The target was a DUF4280 domain-containing protein from Actinomycetes.

Target sequence: MATVLTTGSQLQCAHGGSVTLTGGRSALKVDGKPVIARADVMGATISGCSTPTSSPPAPVTKPCLAVTSLIAGESTNLSAGGMKVLTTDARGLTDGIAPDGPGQWSSKSAGHSKLSAS

Starting nanobody, numbered sequentially along the chain: EVQLQESGGGLVQAGGSLRLSCAASGSTSGIYRMGWYRQAPGKQREVVAVINIYGSTFYVDSVKGRFTISRDNAKNTVYLQMNSLKPEDTAVYYCNVLVLRGGVFQEWGKGTLVTVSS

Folding the sequences together gives this model.
């Protein structure tokens, strides 16, 4: 069981960038905020990632700017509008490039403690 | 601009091994990440493993210790060595690249079927 994510939840990349959630699944709300699904995070914009921009002759680096995959956190027992709801287990990859690994994002906070799913 | 050609799929018994290859051609200088996704029947396409230009990798938990991603930059080719295969690894495996070309774009291969029999 993990807490359900909403448009009020905090999702971050591994270097402090924030994922911008512009909408959710209005069929289910927690504290007046829609829950979110795969479609709401795929391609979502990231801002504030601390990875610098660098190009040749220096080693190439690039901050996280967008979510590129979801690898966990879809509920098996809760859907909204026919779409599986995301929980605080949600995580995946970003488009960030750095020597320490491919860019990654995860849930930082659900922003509530009222609804959980598995 | 980038074309991807997968090979190496097939039928294998559980516990066996396969090696997938994906060769990229065309405008390859902008490729910053290469990797493999898979899609089992009735499921969403999911990331399996990715490797960036530094050789840094990410693996989904279900394949860690069994699968190894590697690349040959001279050939613009990414490989997935799949060991200790399980029936749940049965899927169409897709090559994926991130290309930086004024923005970040994904390119996909046609897919190669891997079937693991019990």
């Amino acid at each position: 069981m993990a807490t359900v994510l909403t448009t009020g939840s905090q999702l971050q990349c591994a270097h402090g960038g924030s994922v911008t959630l512009t909408g959710g699944r209005s069929a289910l709300k927690v504290d007046g905020k829609p829950v979110i699904a795969r479609a709401d995070v795929m391609g979502a914009t990231i801002s504030g990632c601390s990875t610098p921009t660098s190009s040749p002759p220096a080693p190439v680096t690039k901050p996280c700017l967008a979510v590129t995959s979801l690898i966990a956190g879809e509920s098996t027992n809760l859907s909204a509008g026919g779409m599986k709801v995301l929980t605080t287990d949600a995580r995946g990859l970003t488009d960030g490039i750095a020597p320490d690994g491919p860019g990654q994002w995860s849930s930082k906070s659900a922003g509530h403690s009222k609804l959980s799913a598995s | 601009e980038v074309q991807l050609q997968e090979s190496g799929g097939g039928l294998v018994q559980a516990g066996g091994s396969l090696r997938l290859s994906c060769a990229a051609s065309g405008s390859t200088s902008g490729i910053y990440r290469m990797g493999w996704y898979r899609q089992a029947p009735g499921k969403q396409r999911e990331v399996v493993a990715v490797i960036n230009i530094y050789g840094s990798t990410f693996y989904v938990d279900s394949v860690k210790g069994r699968f190894t991603i590697s690349r040959d930059n001279a050939k613009n080719t990414v490989y997935l060595q799949m060991n200790s295969l399980k029936p749940e690894d049965t899927a169409v495996y897709y090559c994926n690249v991130l290309v930086l070309r004024g923005g970040v774009f994904q390119e996909w291969g046609k897919g190669t079927l891997v079937t693991v029999s019990s």

All structures and effects described here were computed, and none was measured by experiment.

The first round introduced p.Arg33Asn into CDR1 of the binder. The starting design could not be placed reliably on the target, so the arginine had no assignable contacts. Following the mutation, predicted affinity increased greatly relative to the start. Asn33 only grazed target Pro102, which suggested that the gain came mainly from removing a long, charged side chain. The variant became the parent sequence.

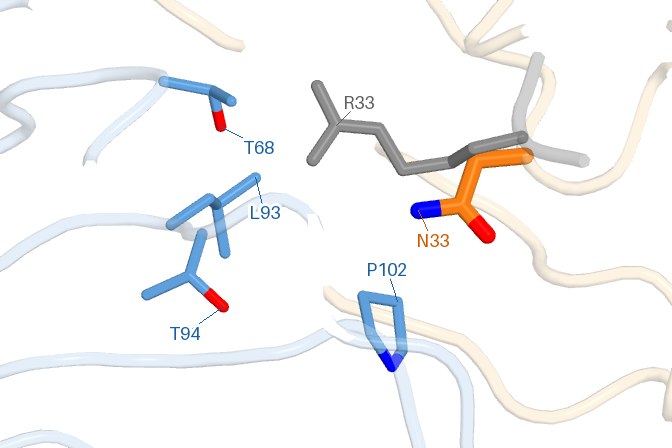
Close-up of p.Arg33Asn, with the old side chain in gray, the new one in orange, and target Thr68, Leu93, Thr94 and Pro102 in blue. Only one of the repeated predictions is pictured each time, with dashes for its possible hydrogen bonds; the description keeps to bonds found in a majority of the models.

In CDR2, p.Ser56Leu replaced a serine that hydrogen-bonded to the backbone of target Pro99. For predicted binding, the mutation was highly detrimental. The variant had no dependable binding geometry, perhaps because leucine added bulk against the target loop while offering no hydroxyl. Serine was retained.

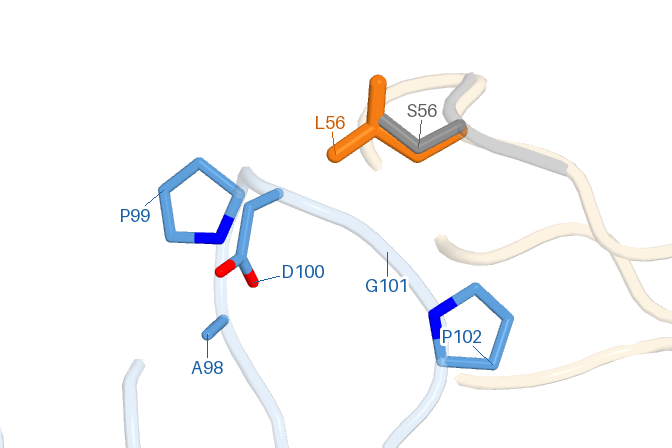
The p.Ser56Leu variant laid onto the parent's pose, beside target residues Ala98 to Pro102.

The mutation p.Phe105Val altered a CDR3 residue that made no persistent contact with the target. With it, modelled affinity stayed about where it was. Valine likewise found no lasting partner, as would be expected of a position outside the interface, and the mutation was not kept.

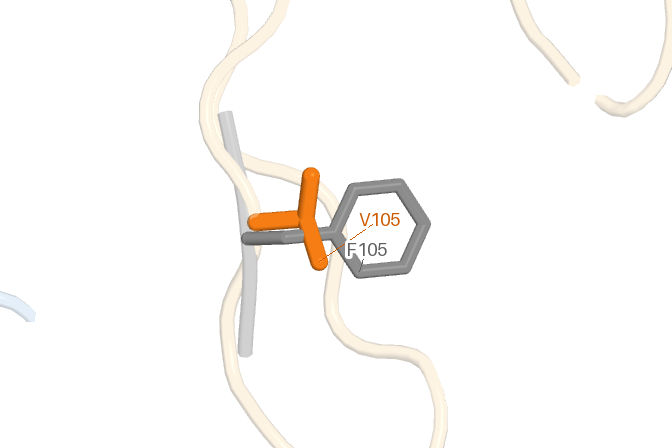
Close-up of p.Phe105Val, with no target residue near enough to be drawn.

Next, p.Tyr54Phe removed the hydroxyl from a CDR2 tyrosine that lay against target Pro59, Ala98 and Pro99 and hydrogen-bonded to the backbone of Val60. With it in place, the binder was predicted to bind about as well as before. Phe54 lost the hydrogen bond but kept the packing and added target Thr61, so the ring apparently sufficed in this setting. The parent sequence kept tyrosine.

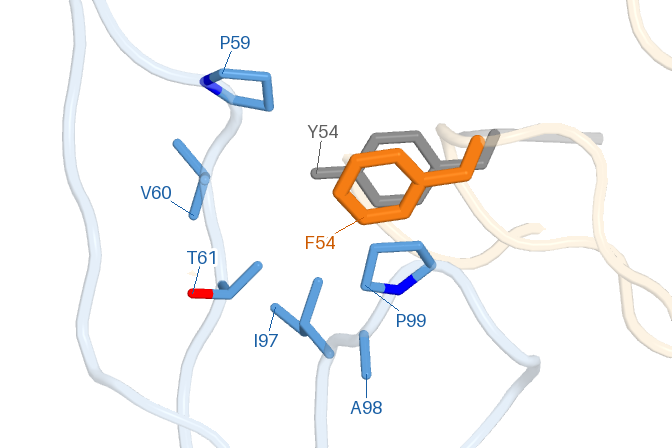
The p.Tyr54Phe site among target Pro59, Val60, Thr61, Ala98 and Pro99.

Also in CDR2, p.Asn52Val replaced an asparagine that hydrogen-bonded to the backbone of target Ala98. Computed binding improved after this mutation. Val52 rested against target Gly101 and Pro102, and nonpolar contact with this glycine-proline stretch probably outweighed the lost bond. Elsewhere, binder Val47 took over from Val50 at target Leu93, binder Ser56 met target Asp100, and binder Tyr54 left target Ala98. This variant became the parent sequence.

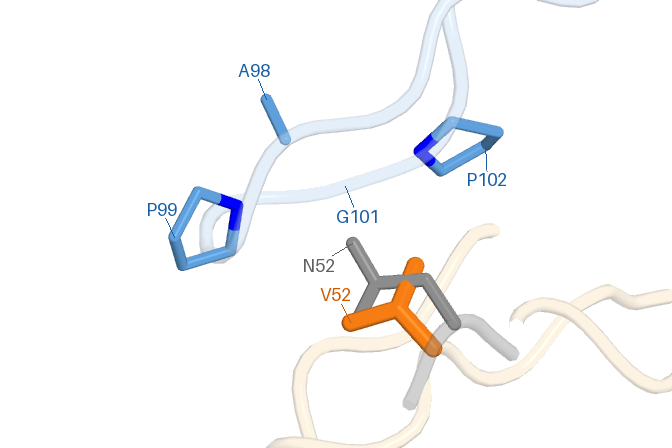
Close-up of p.Asn52Val with target Ala98, Pro99, Gly101 and Pro102.

The following round tested p.Ser56Met, at a serine that now touched target Asp100 as well as bonding to the Pro99 backbone. Swapping in methionine left a much weaker predicted binder. Met56 contacted target Asp100 and Gly101 but lost the hydrogen bond. Among other shifts, binder Tyr54 lost its bond to target Val60 and its contact with Pro99, suggesting that the longer side chain had displaced CDR2. The mutation was discarded.

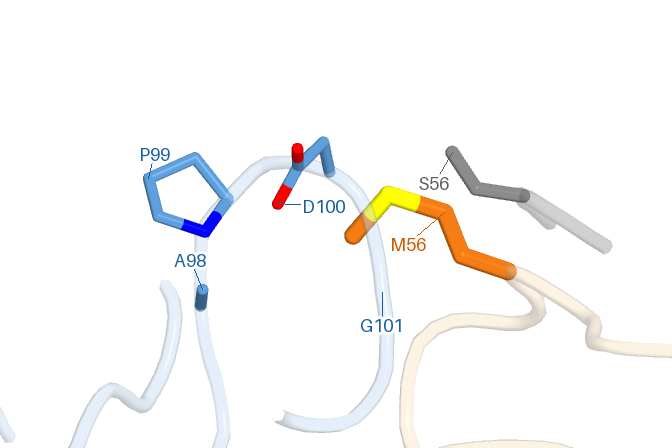
The p.Ser56Met site beside target Ala98, Pro99, Asp100 and Gly101.

The mutation p.Ser56Asn put an amide in place of the same serine, the partner of target Pro99 and Asp100. With the parent sequence as reference, predicted affinity decreased sharply. Yet Asn56 hydrogen-bonded to the backbones of both residues and still lay against Asp100, so the contacts did not explain the loss. Since leucine, methionine and asparagine are all larger than serine, limited room was a plausible common cause. Serine stayed.

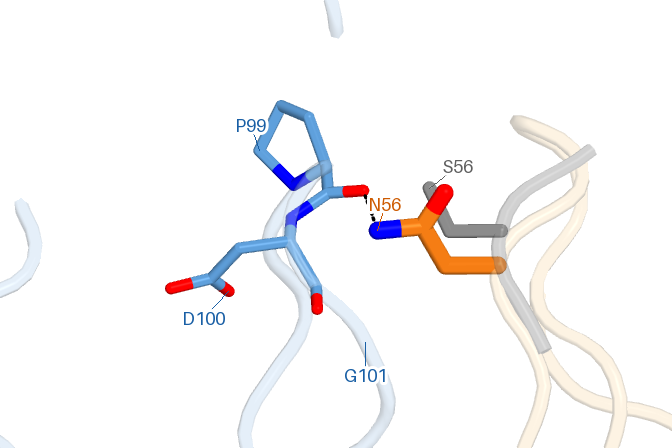
Close-up of p.Ser56Asn with target Pro99, Asp100 and Gly101.

In CDR3, p.Leu98Ile exchanged a leucine that leaned on target Asp95 for its isomer. As far as modelled binding went, the mutation was detrimental. Ile98 still touched Asp95, and the contacts offered no explanation, although branching nearer the backbone may have fitted less well. The parent sequence was unchanged.

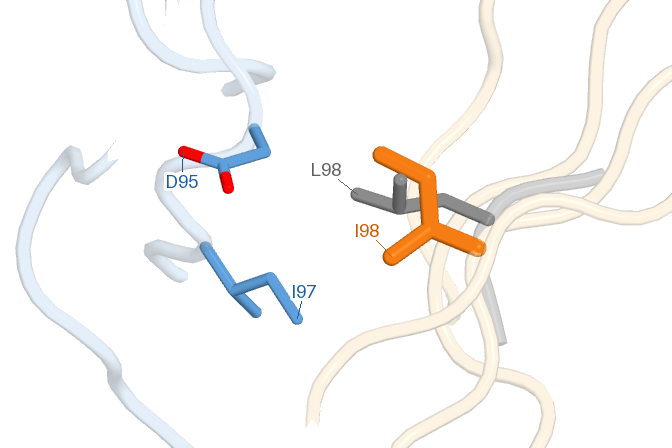
The p.Leu98Ile site next to target Asp95 and Ile97.

The next round made p.Tyr32Ile in CDR1, where the tyrosine lay against target Val60 and Ile97. With this mutation, computed affinity fell steeply. Ile32 reached only Ile97, while binder Ile53 and Tyr54 took up contact with target Val60 and binder Leu100 lost target Ile97. A shorter, branched side chain seemed unable to bridge the two target loops as the ring had. Tyrosine was kept.

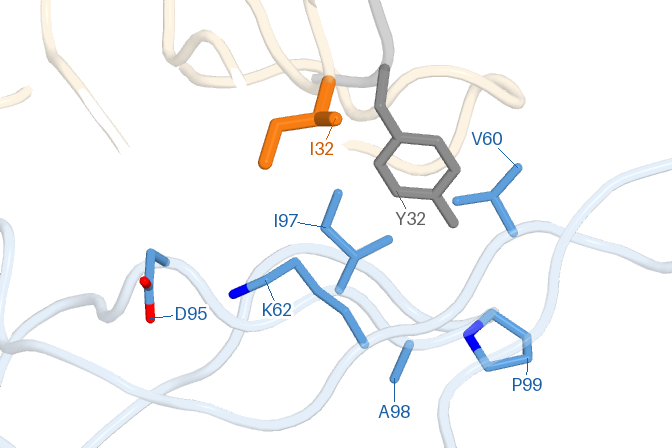
Close-up of p.Tyr32Ile with target Val60, Lys62, Asp95 and Ile97 to Pro99.

The mutation p.Leu98Asn put a polar residue of similar size in place of the leucine that contacted target Asp95. With it, the binder was expected to bind far worse. Asn98 had no stable contact with the target, and binder Leu100 came away from target Ile97. Taken with the isoleucine result, this suggested that both the shape and the nonpolar surface of leucine mattered. Leucine remained in the parent sequence.

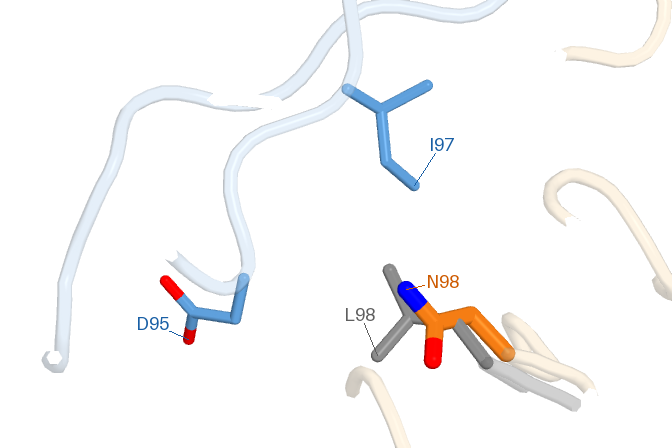
The p.Leu98Asn site with target Asp95 and Ile97.

The mutation p.Tyr54Phe was then tried in the parent sequence carrying Val52, where the tyrosine touched target Pro59 and Pro99 and bonded to the Val60 backbone. Predicted binding deteriorated markedly. Phe54 lay against Pro59 and Val60, without the hydrogen bond or the Pro99 contact. Other contacts rearranged, with binder Tyr32 leaving target Val60 for Lys62 and the Asp95 backbone. The hydroxyl may have become important once binder residue 52 no longer bonded to the target backbone, which would explain why a once neutral mutation was now rejected.

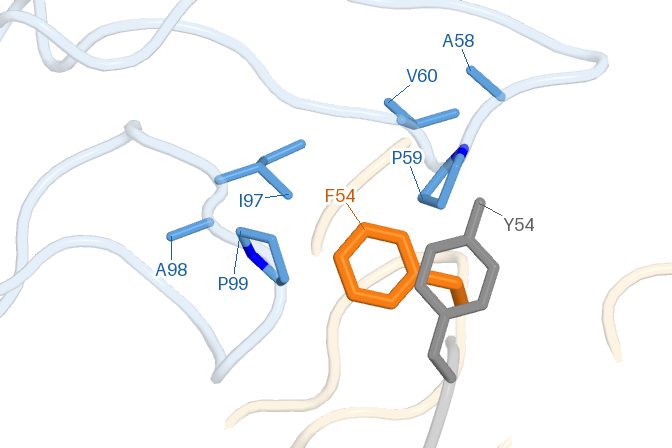
Close-up of p.Tyr54Phe with target Ala58 to Val60 and Ile97 to Pro99.

At the same position, p.Tyr54Lys replaced the tyrosine that engaged target Pro59, Val60 and Pro99. The exchange left a far weaker binder in the prediction. No trustworthy arrangement of the complex emerged, and a flexible, charged chain was probably a poor substitute for a flat ring between prolines. It was not carried forward.

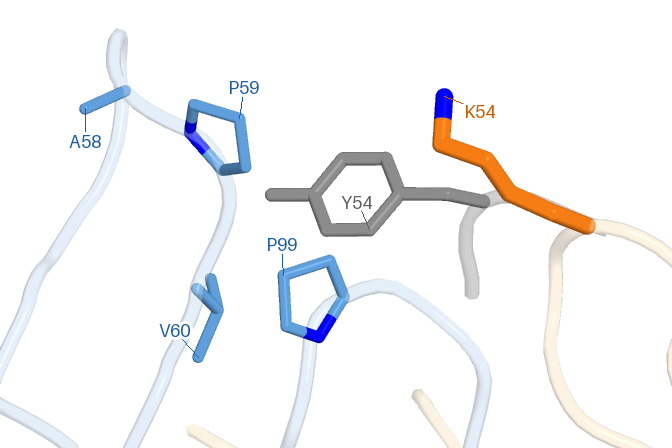
The p.Tyr54Lys site with target Ala58, Pro59, Val60 and Pro99.

The mutation p.Tyr32Ala cut the CDR1 side chain spanning target Val60 and Ile97 down to a methyl group. Modelled affinity decreased relative to the parent sequence. Ala32 kept Ile97 and lost Val60, again pointing to a bridging role for the ring. The penalty was smaller than with isoleucine, possibly because alanine left the other contacts undisturbed. Tyrosine was again retained.

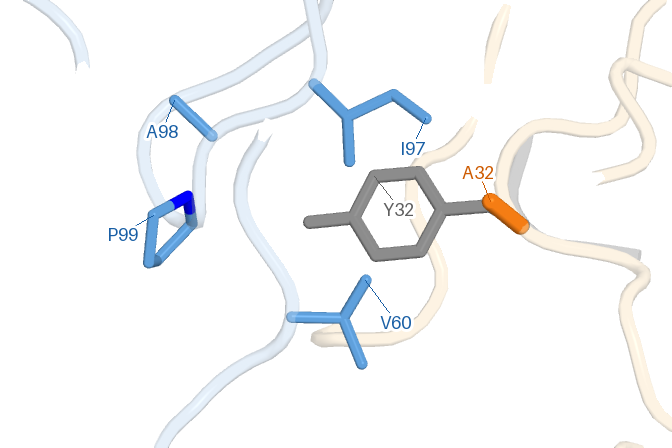
Close-up of p.Tyr32Ala with target Val60, Ile97, Ala98 and Pro99.

In CDR2, p.Phe58Ile changed a phenylalanine that covered target Ile71, Leu93, Pro102 and Gln104. For computed binding, this was strongly detrimental. Ile58 held only Leu93 and Pro102, and binder Val47 lost target Leu93. Hydrophobicity alone appeared insufficient, since reaching across this largely strand-borne patch probably required the breadth of a ring. The mutation was dropped.

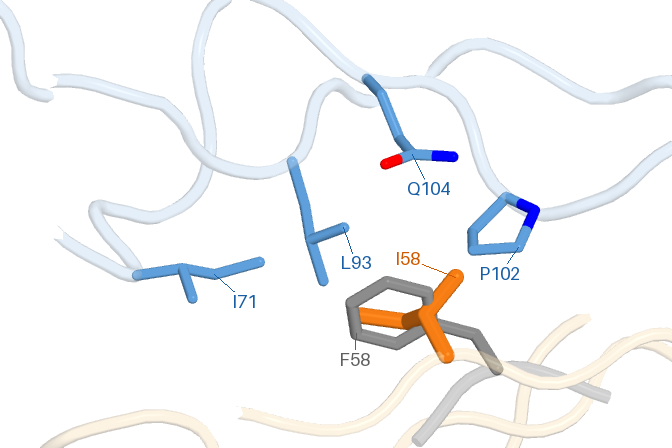
The p.Phe58Ile site facing target Ile71, Leu93, Pro102 and Gln104.

Another round introduced p.Asn33Phe in CDR1, where the asparagine lightly brushed target Gly96 and Pro102. With phenylalanine, predicted affinity fell a long way. The binder could no longer be positioned with confidence, as had been true with arginine, so the site seemed to exclude large side chains whether charged or not. The parent sequence kept asparagine.

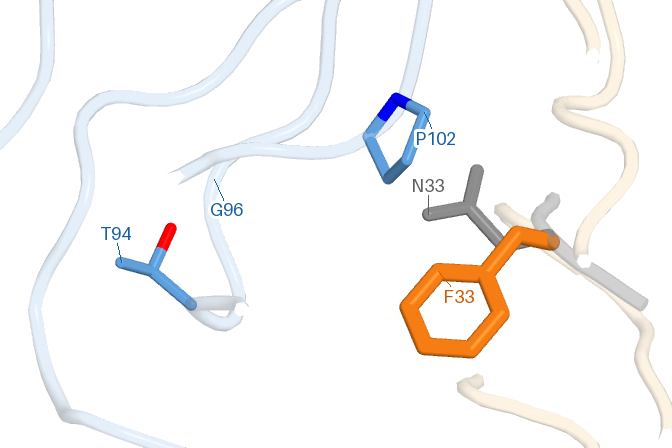
The p.Asn33Phe variant laid onto the parent's pose, near target Thr94, Gly96 and Pro102.

The mutation p.Val50Ile added one carbon to a CDR2 valine in contact with target Pro102. With it in place, the binder was predicted to hold the target about equally well. Ile50 kept Pro102 and also reached target Leu93. There was apparently room for the extra carbon but little to gain from it, and valine was kept.

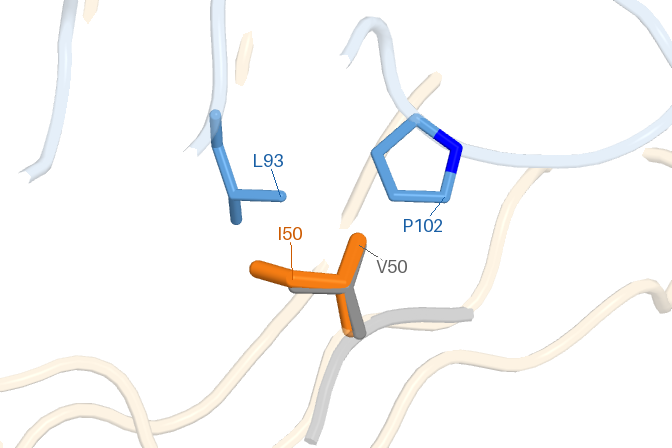
Close-up of p.Val50Ile with target Leu93 and Pro102.

Next, p.Asn33Gly removed the CDR1 side chain that skimmed target Gly96 and Pro102. Modelled binding deteriorated severely. Gly33 made no sustained contact, and binder Leu98 and Leu100 parted from target Asp95 and Ile97, respectively. Small size was therefore not enough: asparagine may have supported the neighbouring CDR3, or glycine may have made the backbone too mobile. The mutation was set aside.

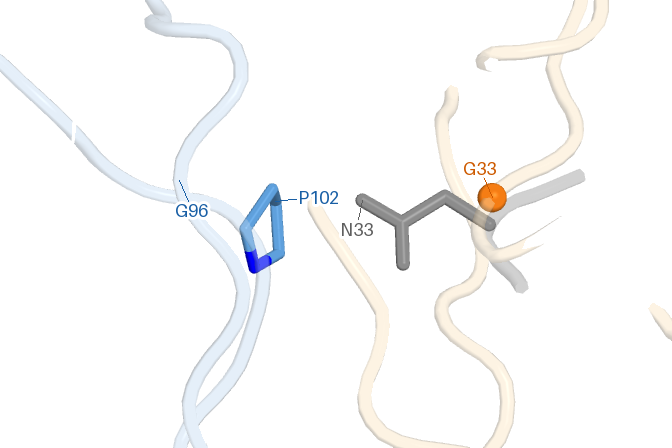
The p.Asn33Gly site beside target Gly96 and Pro102.

In CDR3, p.Val104Thr replaced a valine that sat against target Lys62 and Asp95. Swapping in threonine made the nanobody a stronger predicted binder. Thr104 kept the Lys62 contact and hydrogen-bonded to Asp95. Threonine has nearly the shape of valine, with a hydroxyl in place of one methyl, so it probably preserved the fit while better suiting these charged neighbours. The mutation was adopted.

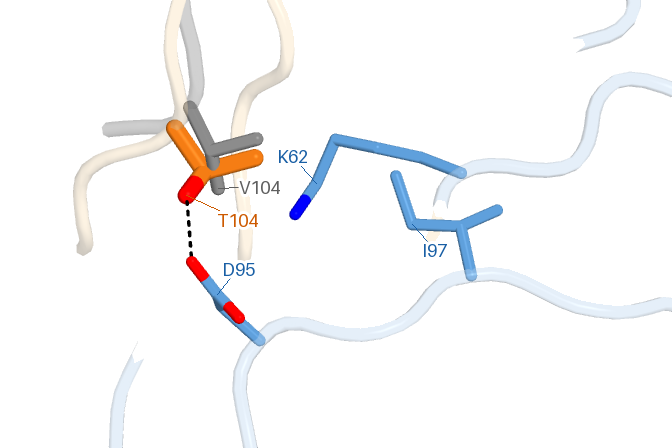
Close-up of p.Val104Thr with target Lys62, Asp95 and Ile97.

The best design overall combined p.Arg33Asn, p.Asn52Val and p.Val104Thr. It had a confidently modelled interface and was predicted to bind far better than the starting nanobody.

Final sequence: EVQLQESGGGLVQAGGSLRLSCAASGSTSGIYNMGWYRQAPGKQREVVAVIVIYGSTFYVDSVKGRFTISRDNAKNTVYLQMNSLKPEDTAVYYCNVLVLRGGTFQEWGKGTLVTVSS

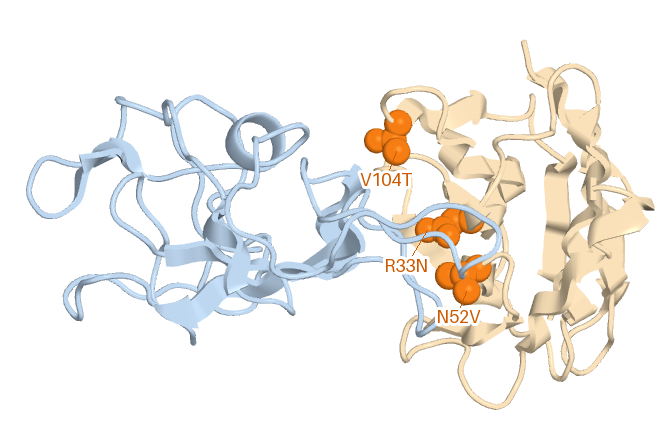
The whole final complex, with the target in pale blue, the binder in pale orange, and the side chains that differ from the start as orange spheres.

The predictions favored a binder closely fitted to the target loop from Asp95 to Pro102, with support from the Pro59 to Lys62 loop and nearby strands. Aromatic binder residues linked these surfaces: Tyr32 spanned target Val60 and Ile97, Tyr54 joined target Pro59 and Pro99 while bonding to the Val60 backbone, and Phe58 reached from target Pro102 to Ile71, Leu93 and Gln104. Aliphatic side chains suited the positions around them, with valine at binder position 52, valine or isoleucine at 50, and leucine at 98. Binder Leu100 and the framework residues Gln44 and Val47 also touched the target but were never varied.

Compact polar residues were favored at the other key binder positions: serine at 56 against the target backbone, threonine at 104 beside target Asp95, and asparagine at 33 despite its slight contact. The predictions argued against large residues or glycine at 33, enlargement of Ser56, loss of the rings at 32, 54 and 58, isoleucine or asparagine at 98, and removal of the Tyr54 hydroxyl once Val52 was present.